Interviewer: The target is a ChaB family protein from an unclassified Massilia.

Target sequence: MPYRSISELPPKVRASLPQYAHETYQQVFNEAWDQYADRGEAREQSAHLLAWKTAVKRKYRKNEETGDWEPAG

Starting nanobody, numbered sequentially: QVQLVESGGGSVQPGESLRLSCQASGRDFFTMSMAWYRQAPGKQRELVARITFLDSTKYGDSAWGRFTISRDNTRNTVYLQMTSLNVEDTAVYYCNGRLVILGPNPYYIDYWGRGTQVTVSS

Folding the sequences together gives this model.
């Protein structure tokens, strides 16, 4: 389910990430949630993992031409 | 490859407690969703508890208020603290790790331990 505000993010995300990364996490999660609508049981965990790796680990970025999330490194 | 090894099972009397441990070897423990399932003789395997890498938990009906799942990422270990055990809790308890593979079409791989026997009898 998409997050309407950074205050709705999981407590571990809010505690572990600096505030400027909370907005990135929310945005990546919400986009991935929509993109993964047909992934069934994997949908939520995939969206969280992508958001985490993007906001914390900087391992993915969005390709503006394809809309796909790609490894950044 | 991920390998999961359960421990902590045994025989106890009704009302007693046990703590199960599951040690993961290999890569990527931090990003895995971990779970405990159980299977009693003649029954289907059922979820007991699940914990995501963000520490969000979900419990099966059988665990209601008696069991607690937790994880220790520094030791690559997930735990199941079981209290107020009764004879219906007798089962083989299995550790599960679910690893999501990211990409345009994300999917998951389940890893299973071999199980640890818990027997509750007077």
């Amino acid at each position: 389910m998409p997050y309407r505000s950074i205050s709705e993010l999981p407590p571990k995300v809010r505690a572990s990430l600096p505030q400027y990364a909370h907005e990135t996490y929310q945005q990546v999660f919400n986009e991935a949630w929509d993109q993964y609508a047909d992934r069934g049981e994997a949908r939520e965990q995939s969206a969280h993992l992508l958001a985490w790796k993007t906001a914390v680990k900087r391992k993915y970025r969005k390709n503006e031409e394809t809309g796909d999330w790609e490894p950044a490194g | 490859q991920v390998q999961l090894v359960e421990s902590g099972g045994g025989s106890v009397q009704p009302g007693e407690s046990l703590r199960l441990s599951c040690q993961a070897s290999g890569r990527d423990f931090f990003t895995m969703s971990m779970a405990w399932y159980r299977q009693a003789p003649g029954k289907q395997r059922e979820l007991v508890a699940r914990i995501t890498f963000l520490d969000s938990t979900k419990y099966g009906d059988s665990a209601w208020g008696r069991f607690t799942i937790s994880r220790d990422n520094t030791r690559n270990t997930v735990y199941l603290q079981m209290t107020s055990l009764n004879v219906e809790d007798t089962a083989v308890y299995y550790c599960n790790g679910r690893l999501v593979i990211l990409g345009p079409n994300p999917y998951y791989i389940d890893y299973w331990g071999r199980g640890t026997q818990v027997t509750v009898s007077s």

Designer: All structures and effects of sequence changes here are computed predictions, not measurements.

Interviewer: The first round is R98S/L102F, both in the binder's CDR3. What happens?

Designer: Arg98 forms a salt bridge with the target's Glu41 and a backbone hydrogen bond with its Gln45, while Leu102 rests against target Ser46, Leu49, Leu50 and Tyr60. The variant is predicted to bind far more weakly than the start. The model cannot place it reliably, and either swap could be responsible.

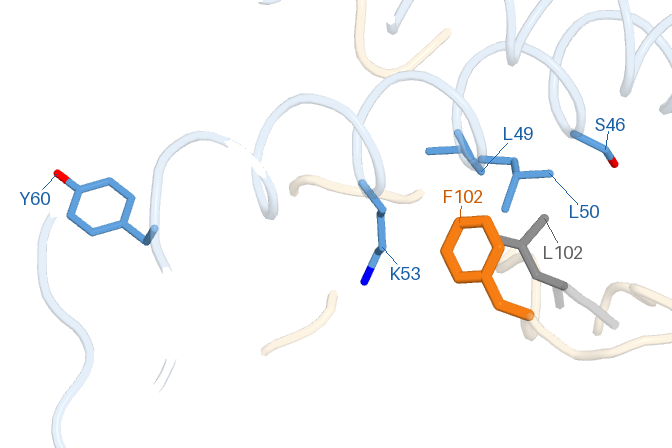
L102F is shown with the old side chain gray, the new one orange, and target Ser46, Leu49, Leu50, Lys53 and Tyr60 blue. In every panel, a dashed line is a polar contact in that particular model; the text counts only contacts that most of the models share.

Interviewer: What about L102V?

Designer: This shortens the leucine lying against the target helix at Ser46, Leu49 and Leu50. Predicted affinity decreases sharply. No dependable pose emerges, but valine, which branches closer to the backbone, may not reach that largely hydrophobic patch.

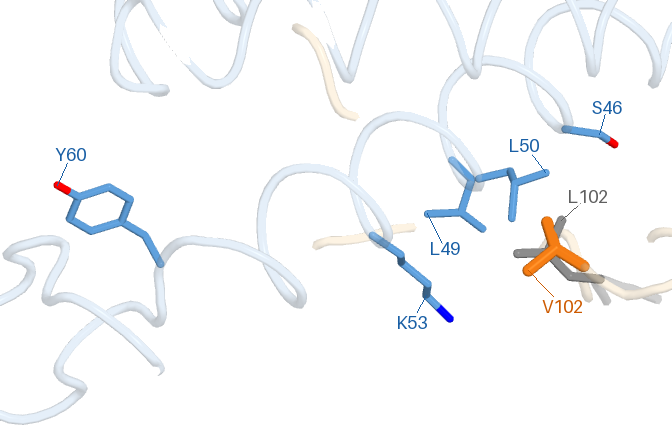
L102V is shown with target Ser46, Leu49, Leu50, Lys53 and Tyr60.

Interviewer: And L102F by itself?

Designer: The same leucine on that patch becomes an aromatic residue. By the model, this design is much less likely to bind. Its placement is uncertain, but the swap evidently hurts without R98S. With smaller and larger replacements both losing, shape seems to matter beyond hydrophobicity.

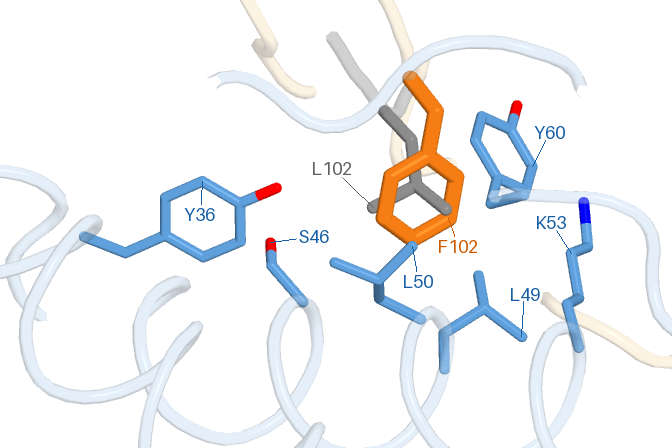
L102F appears beside target Tyr36, Ser46, Leu49, Leu50, Lys53 and Tyr60.

Interviewer: How does P106W fare?

Designer: Pro106, in CDR3, sits against the target's Tyr36, Arg39 and Ser46. The variant scores below the start in predicted binding. Its contacts are unresolved; proline restricts the backbone, so replacing it may disturb the loop's shape.

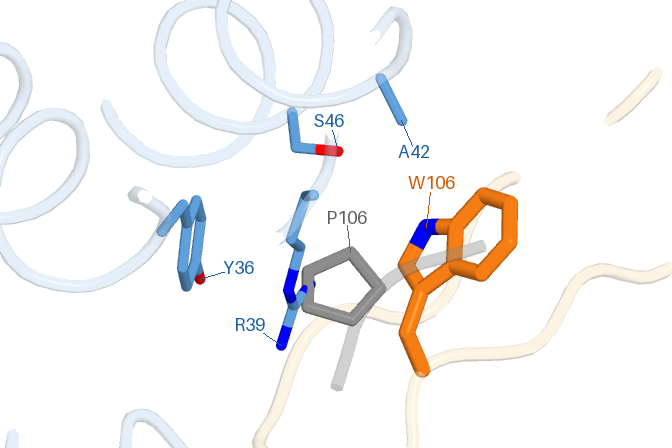
P106W is drawn with target Tyr36, Arg39, Ala42 and Ser46.

Interviewer: What comes of R98Q/V100L?

Designer: Arg98 pairs with target Glu41, and its CDR3 neighbor Val100 touches target Gln45, Ser46 and Leu49. Predicted affinity is about unchanged, so the start remains the best design so far. Leu100 keeps valine's partners, while Gln98 makes no lasting contact. Elsewhere, binder Thr52 meets target Gln45, and binder Asn105 and the Pro104 backbone hydrogen-bond to target Arg39, but binder Tyr108 loses its hydrogen bond to Glu41. The gains may offset the losses.

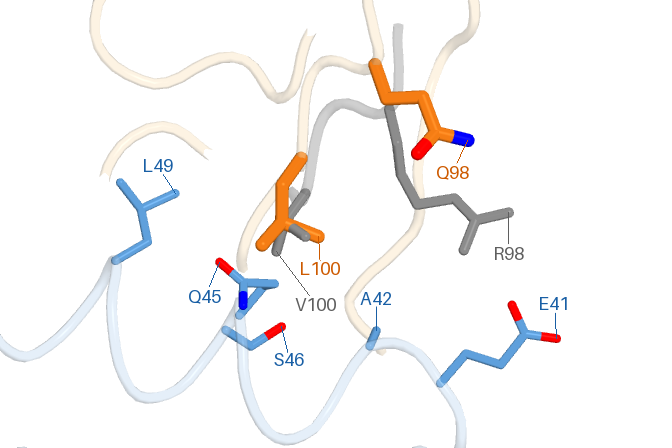
R98Q/V100L is shown among target Glu41, Ala42, Gln45, Ser46 and Leu49.

Interviewer: What does P106L do?

Designer: It replaces the proline beside target Tyr36, Arg39 and Ser46. Binding is predicted to be much weaker. There is no trustworthy pose, but leucine costs more than the larger tryptophan, so bulk alone is an unlikely explanation. Proline's ring geometry may be what counts.

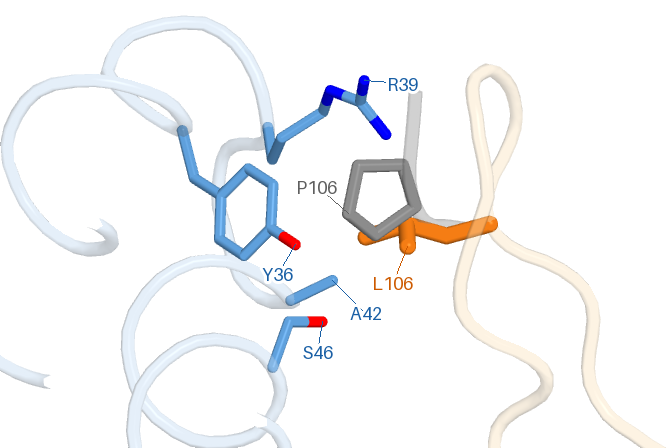
P106L appears with target Tyr36, Arg39, Ala42 and Ser46.

Interviewer: And L54D, in CDR2?

Designer: Leu54 nestles among the target's Pro10, Val13, His48 and Trp52. Computed affinity decreases steeply. The model settles on no clear arrangement, plausibly because aspartate brings a charge, which prefers water, into a mostly nonpolar site.

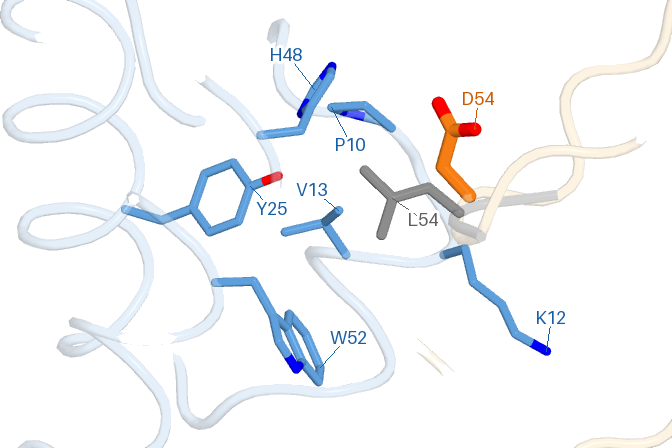
L54D is shown with target Pro10, Lys12, Val13, Tyr25, His48 and Trp52.

Interviewer: How about R98L?

Designer: This removes the arginine that bonds with target Glu41 and Gln45. The design is far less likely to bind, by the model. Its contacts cannot be read reliably. The lost salt bridge is probably only part of the reason, since glutamine was tolerated alongside V100L; the position may prefer a polar side chain.

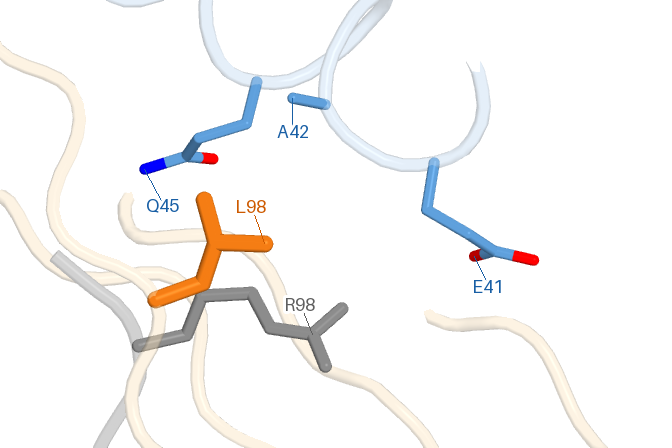
R98L is drawn beside target Glu41, Ala42 and Gln45.

Interviewer: What happens with D55N/G103S?

Designer: Asp55 in CDR2 makes a salt bridge with target Lys12, and Gly103 in CDR3 only grazes target Tyr36. The pair is predicted to bind more weakly. With no firm pose, I cannot tell whether neutralizing the charge or losing glycine's backbone freedom is responsible.

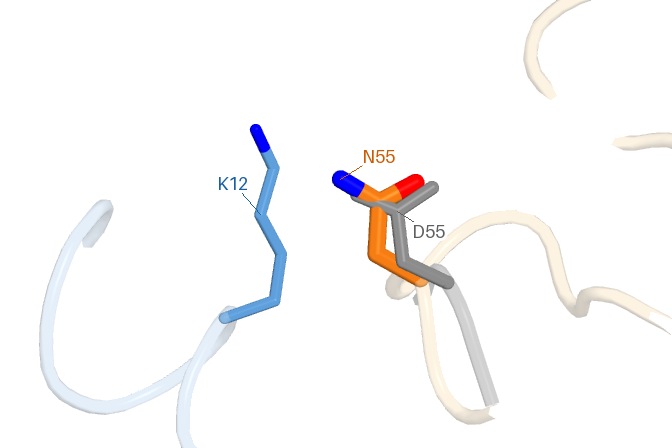
D55N is shown with target Lys12.

Interviewer: And T31L, in CDR1?

Designer: Thr31 leans on the target's Leu49. Predicted affinity decreases. The new contacts are uncertain, though leucine may be too large for the space threonine occupies, even with a hydrophobic partner nearby.

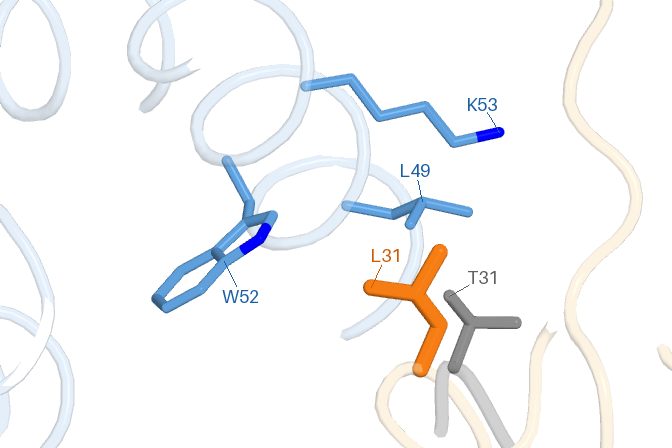
T31L appears with target Leu49, Trp52 and Lys53.

Interviewer: Where does L54D/Y108Q land?

Designer: Leu54 occupies the nonpolar site around target Val13 and Trp52. Tyr108, in CDR3, lies against target Glu41 and Ala42 and hydrogen-bonds to the glutamate. In the model, the variant scores far below the start and has no convincing placement. L54D alone already does comparable damage, so this says little about Y108Q.

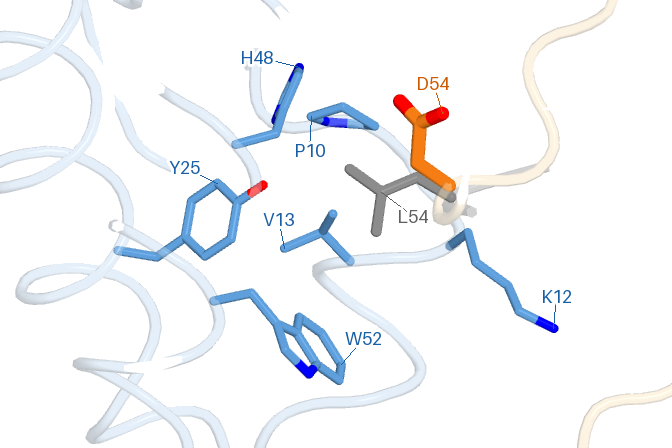
L54D is drawn among target Pro10, Lys12, Val13, Tyr25, His48 and Trp52.

Interviewer: What about F30Y/Y108F?

Designer: Phe30 in CDR1 touches target Trp52, and Tyr108 has its hydrogen bond to target Glu41. One ring gains a hydroxyl and the other loses one. Predicted binding stays roughly level, and neither swap is kept. Tyr30 has no consistent contact, while Phe108 still covers target Glu41 and Ala42. That suggests the hydrogen bond is dispensable, at least in this combination.

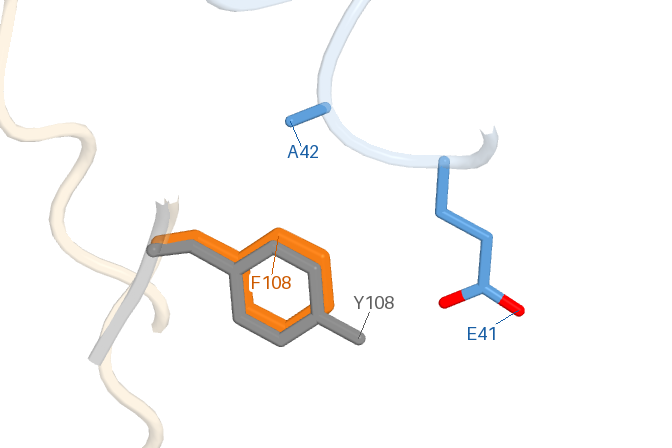
Y108F is shown beside target Glu41 and Ala42.

Interviewer: How does V100A/L102R turn out?

Designer: Val100 and Leu102 together cover the target helix from Gln45 to Leu50. The variant is expected to bind far more weakly. No reliable pose results. Alanine offers less surface and arginine brings charge to a hydrophobic patch, but their effects cannot be separated.

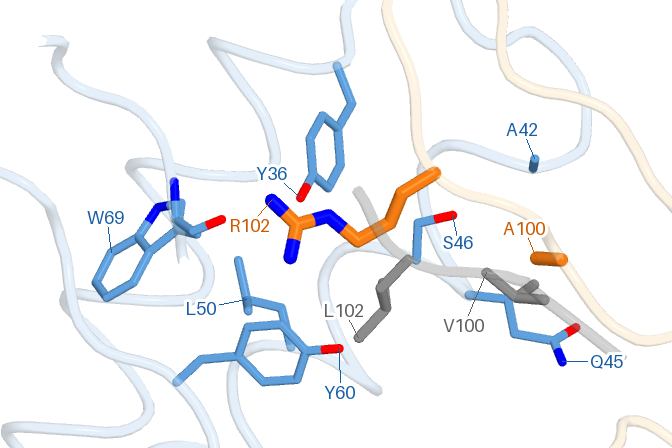
V100A/L102R is laid onto the earlier design's pose, with target Tyr36, Ala42, Gln45, Ser46, Leu50, Tyr60 and Trp69.

Interviewer: And D55S?

Designer: This changes only the aspartate paired with target Lys12. The model rates the design less likely to bind. Its geometry is unclear, but serine, like asparagine earlier, is neutral, so the negative charge probably contributes.

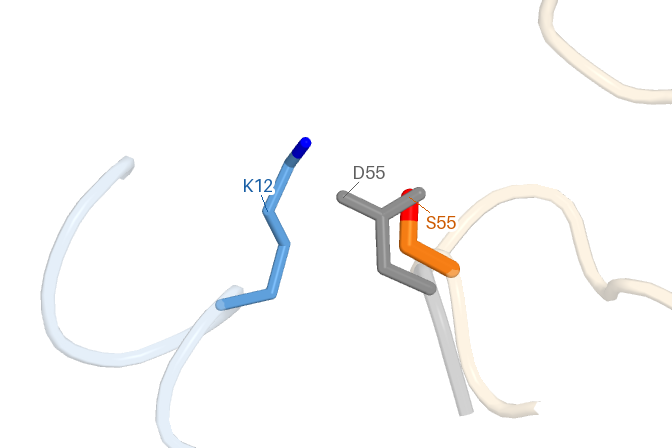
D55S appears next to target Lys12.

Interviewer: What does V100F do?

Designer: Val100 contacts target Gln45, Ser46 and Leu49. With phenylalanine, the nanobody is predicted to bind more tightly, and it becomes the best design so far. Phe100 lies against target Ala42 and Gln45. Binder Thr52 also gains contact with Gln45, while Arg98 loses its backbone hydrogen bond there. The broad ring may cover this stretch of helix better than a smaller side chain does.

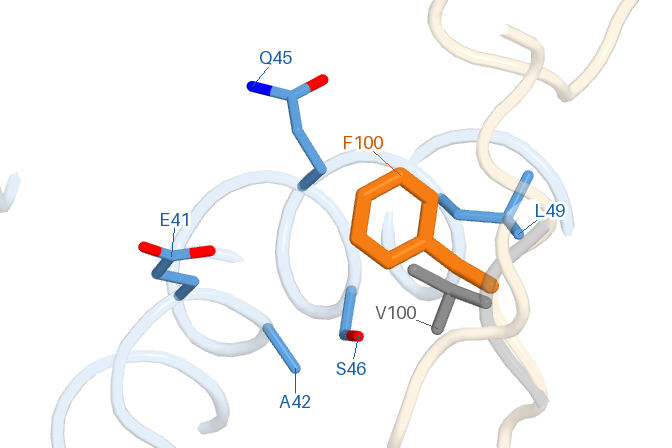
V100F is shown with target Glu41, Ala42, Gln45, Ser46 and Leu49.

Interviewer: With Phe100 carried forward, what about L102M?

Designer: Leu102 still sits on target Ser46, Leu49, Leu50 and Tyr60. Predicted affinity decreases greatly against the best design so far. The variant cannot be placed with confidence. Methionine is similar in size but unbranched and more flexible, which again points to leucine's particular shape.

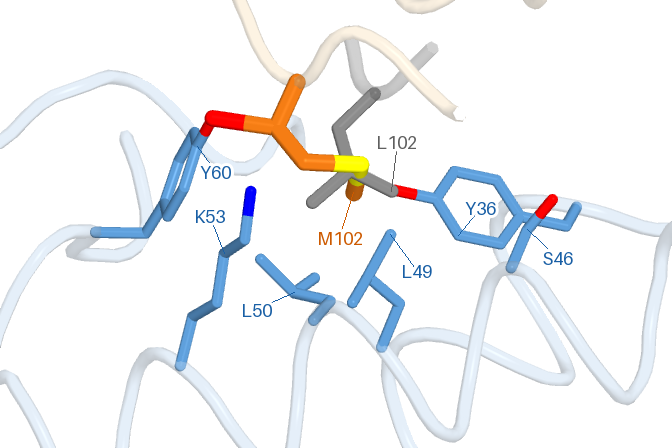
L102M is drawn with target Tyr36, Ser46, Leu49, Leu50, Lys53 and Tyr60.

Interviewer: How does R98K/N105Q fare?

Designer: Arg98 retains its salt bridge to target Glu41, and Asn105 in CDR3 touches target Arg39. This variant scores above the best design so far in predicted binding, so both swaps stay. Lys98 only brushes Glu41, and Gln105 remains against Arg39. These contacts do not explain the gain, and neither swap can be credited alone.

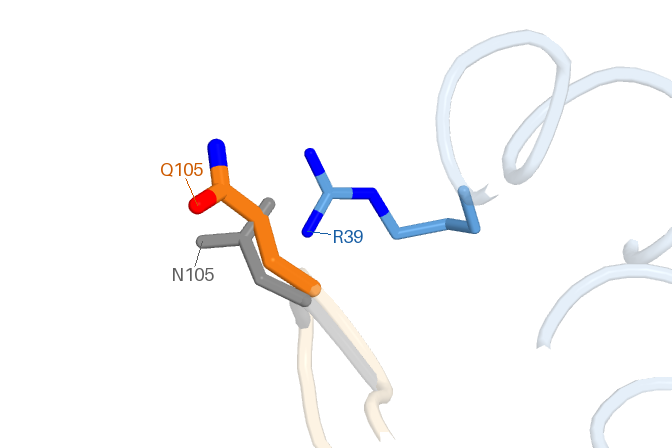
N105Q is shown beside target Arg39.

Interviewer: What happens with P106K on that design?

Designer: Pro106 still meets target Tyr36, Arg39 and Ser46. By the model, binding becomes far less likely. Lys106 finds no stable partner, binder Gln105 leaves Arg39, and binder Tyr108 loses its packing against target Glu41 and Ala42. Arg39 instead meets binder Tyr107 and the Gly103 backbone, while binder Leu54 picks up target Lys12. The loop seems to rearrange without proline, and repulsion between lysine and Arg39 may add to the cost.

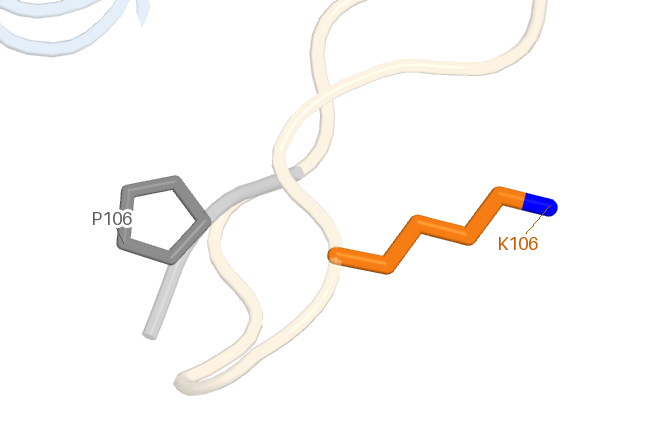
P106K is shown with the old binder laid onto the new pose and no target residue near enough to draw.

Interviewer: And S33T?

Designer: Ser33, in CDR1, makes only glancing contact with target Gln45. Predicted affinity increases, and the swap is kept. Thr33 touches Gln45 just as lightly, so the contacts offer no explanation; the extra methyl might steady the binder's own structure.

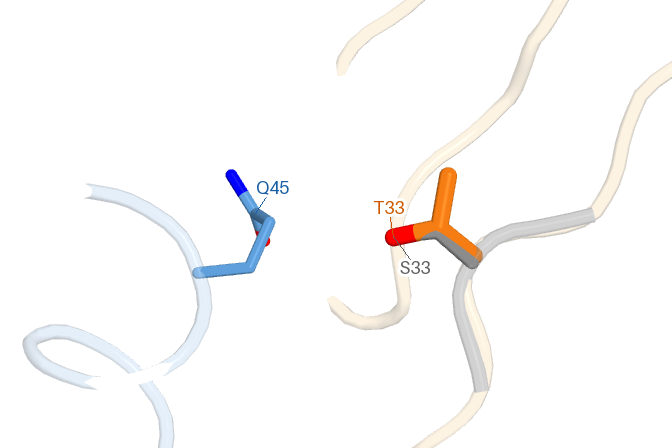
S33T appears with target Gln45.

Interviewer: Which design is best overall?

Designer: The one carrying S33T/R98K/V100F/N105Q, which is predicted to bind far more tightly than the start.

Final sequence: QVQLVESGGGSVQPGESLRLSCQASGRDFFTMTMAWYRQAPGKQRELVARITFLDSTKYGDSAWGRFTISRDNTRNTVYLQMTSLNVEDTAVYYCNGKLFILGPQPYYIDYWGRGTQVTVSS

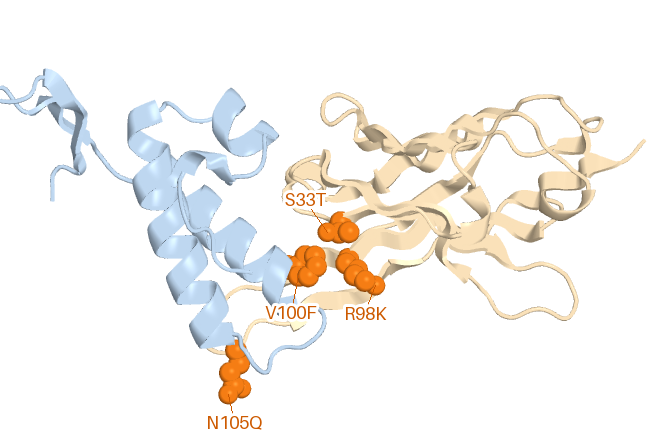
The whole final complex is shown with the target pale blue, the binder pale orange and the side chains that differ from the start as orange spheres.

Interviewer: So what does this target want from a binder?

Designer: The predictions favor closely fitting hydrophobic side chains. Binder Leu102 suits the target's Leu49 and Leu50 patch, and Leu54 suits the site formed by target Pro10, Val13, His48 and Trp52. Binder Phe53 also lies against target His48, Leu49 and Trp52, though no round varies it. In CDR3, the model prefers phenylalanine at 100, over target Ala42 and Gln45, and proline at 106, beside target Tyr36 and Arg39.

Around those, it favors a negative charge at binder position 55, facing target Lys12, and threonine at 31 and 33. Position 98 appears to suit a long polar side chain without requiring a salt bridge, and Lys98 and Gln105 are supported only as a pair. Either tyrosine or phenylalanine at 108 keeps the packing against target Glu41 and Ala42.

The predictions argue against putting aspartate at 54, neutralizing 55, placing leucine at 31 or 98, and replacing Pro106 or Leu102, even with another hydrophobic residue.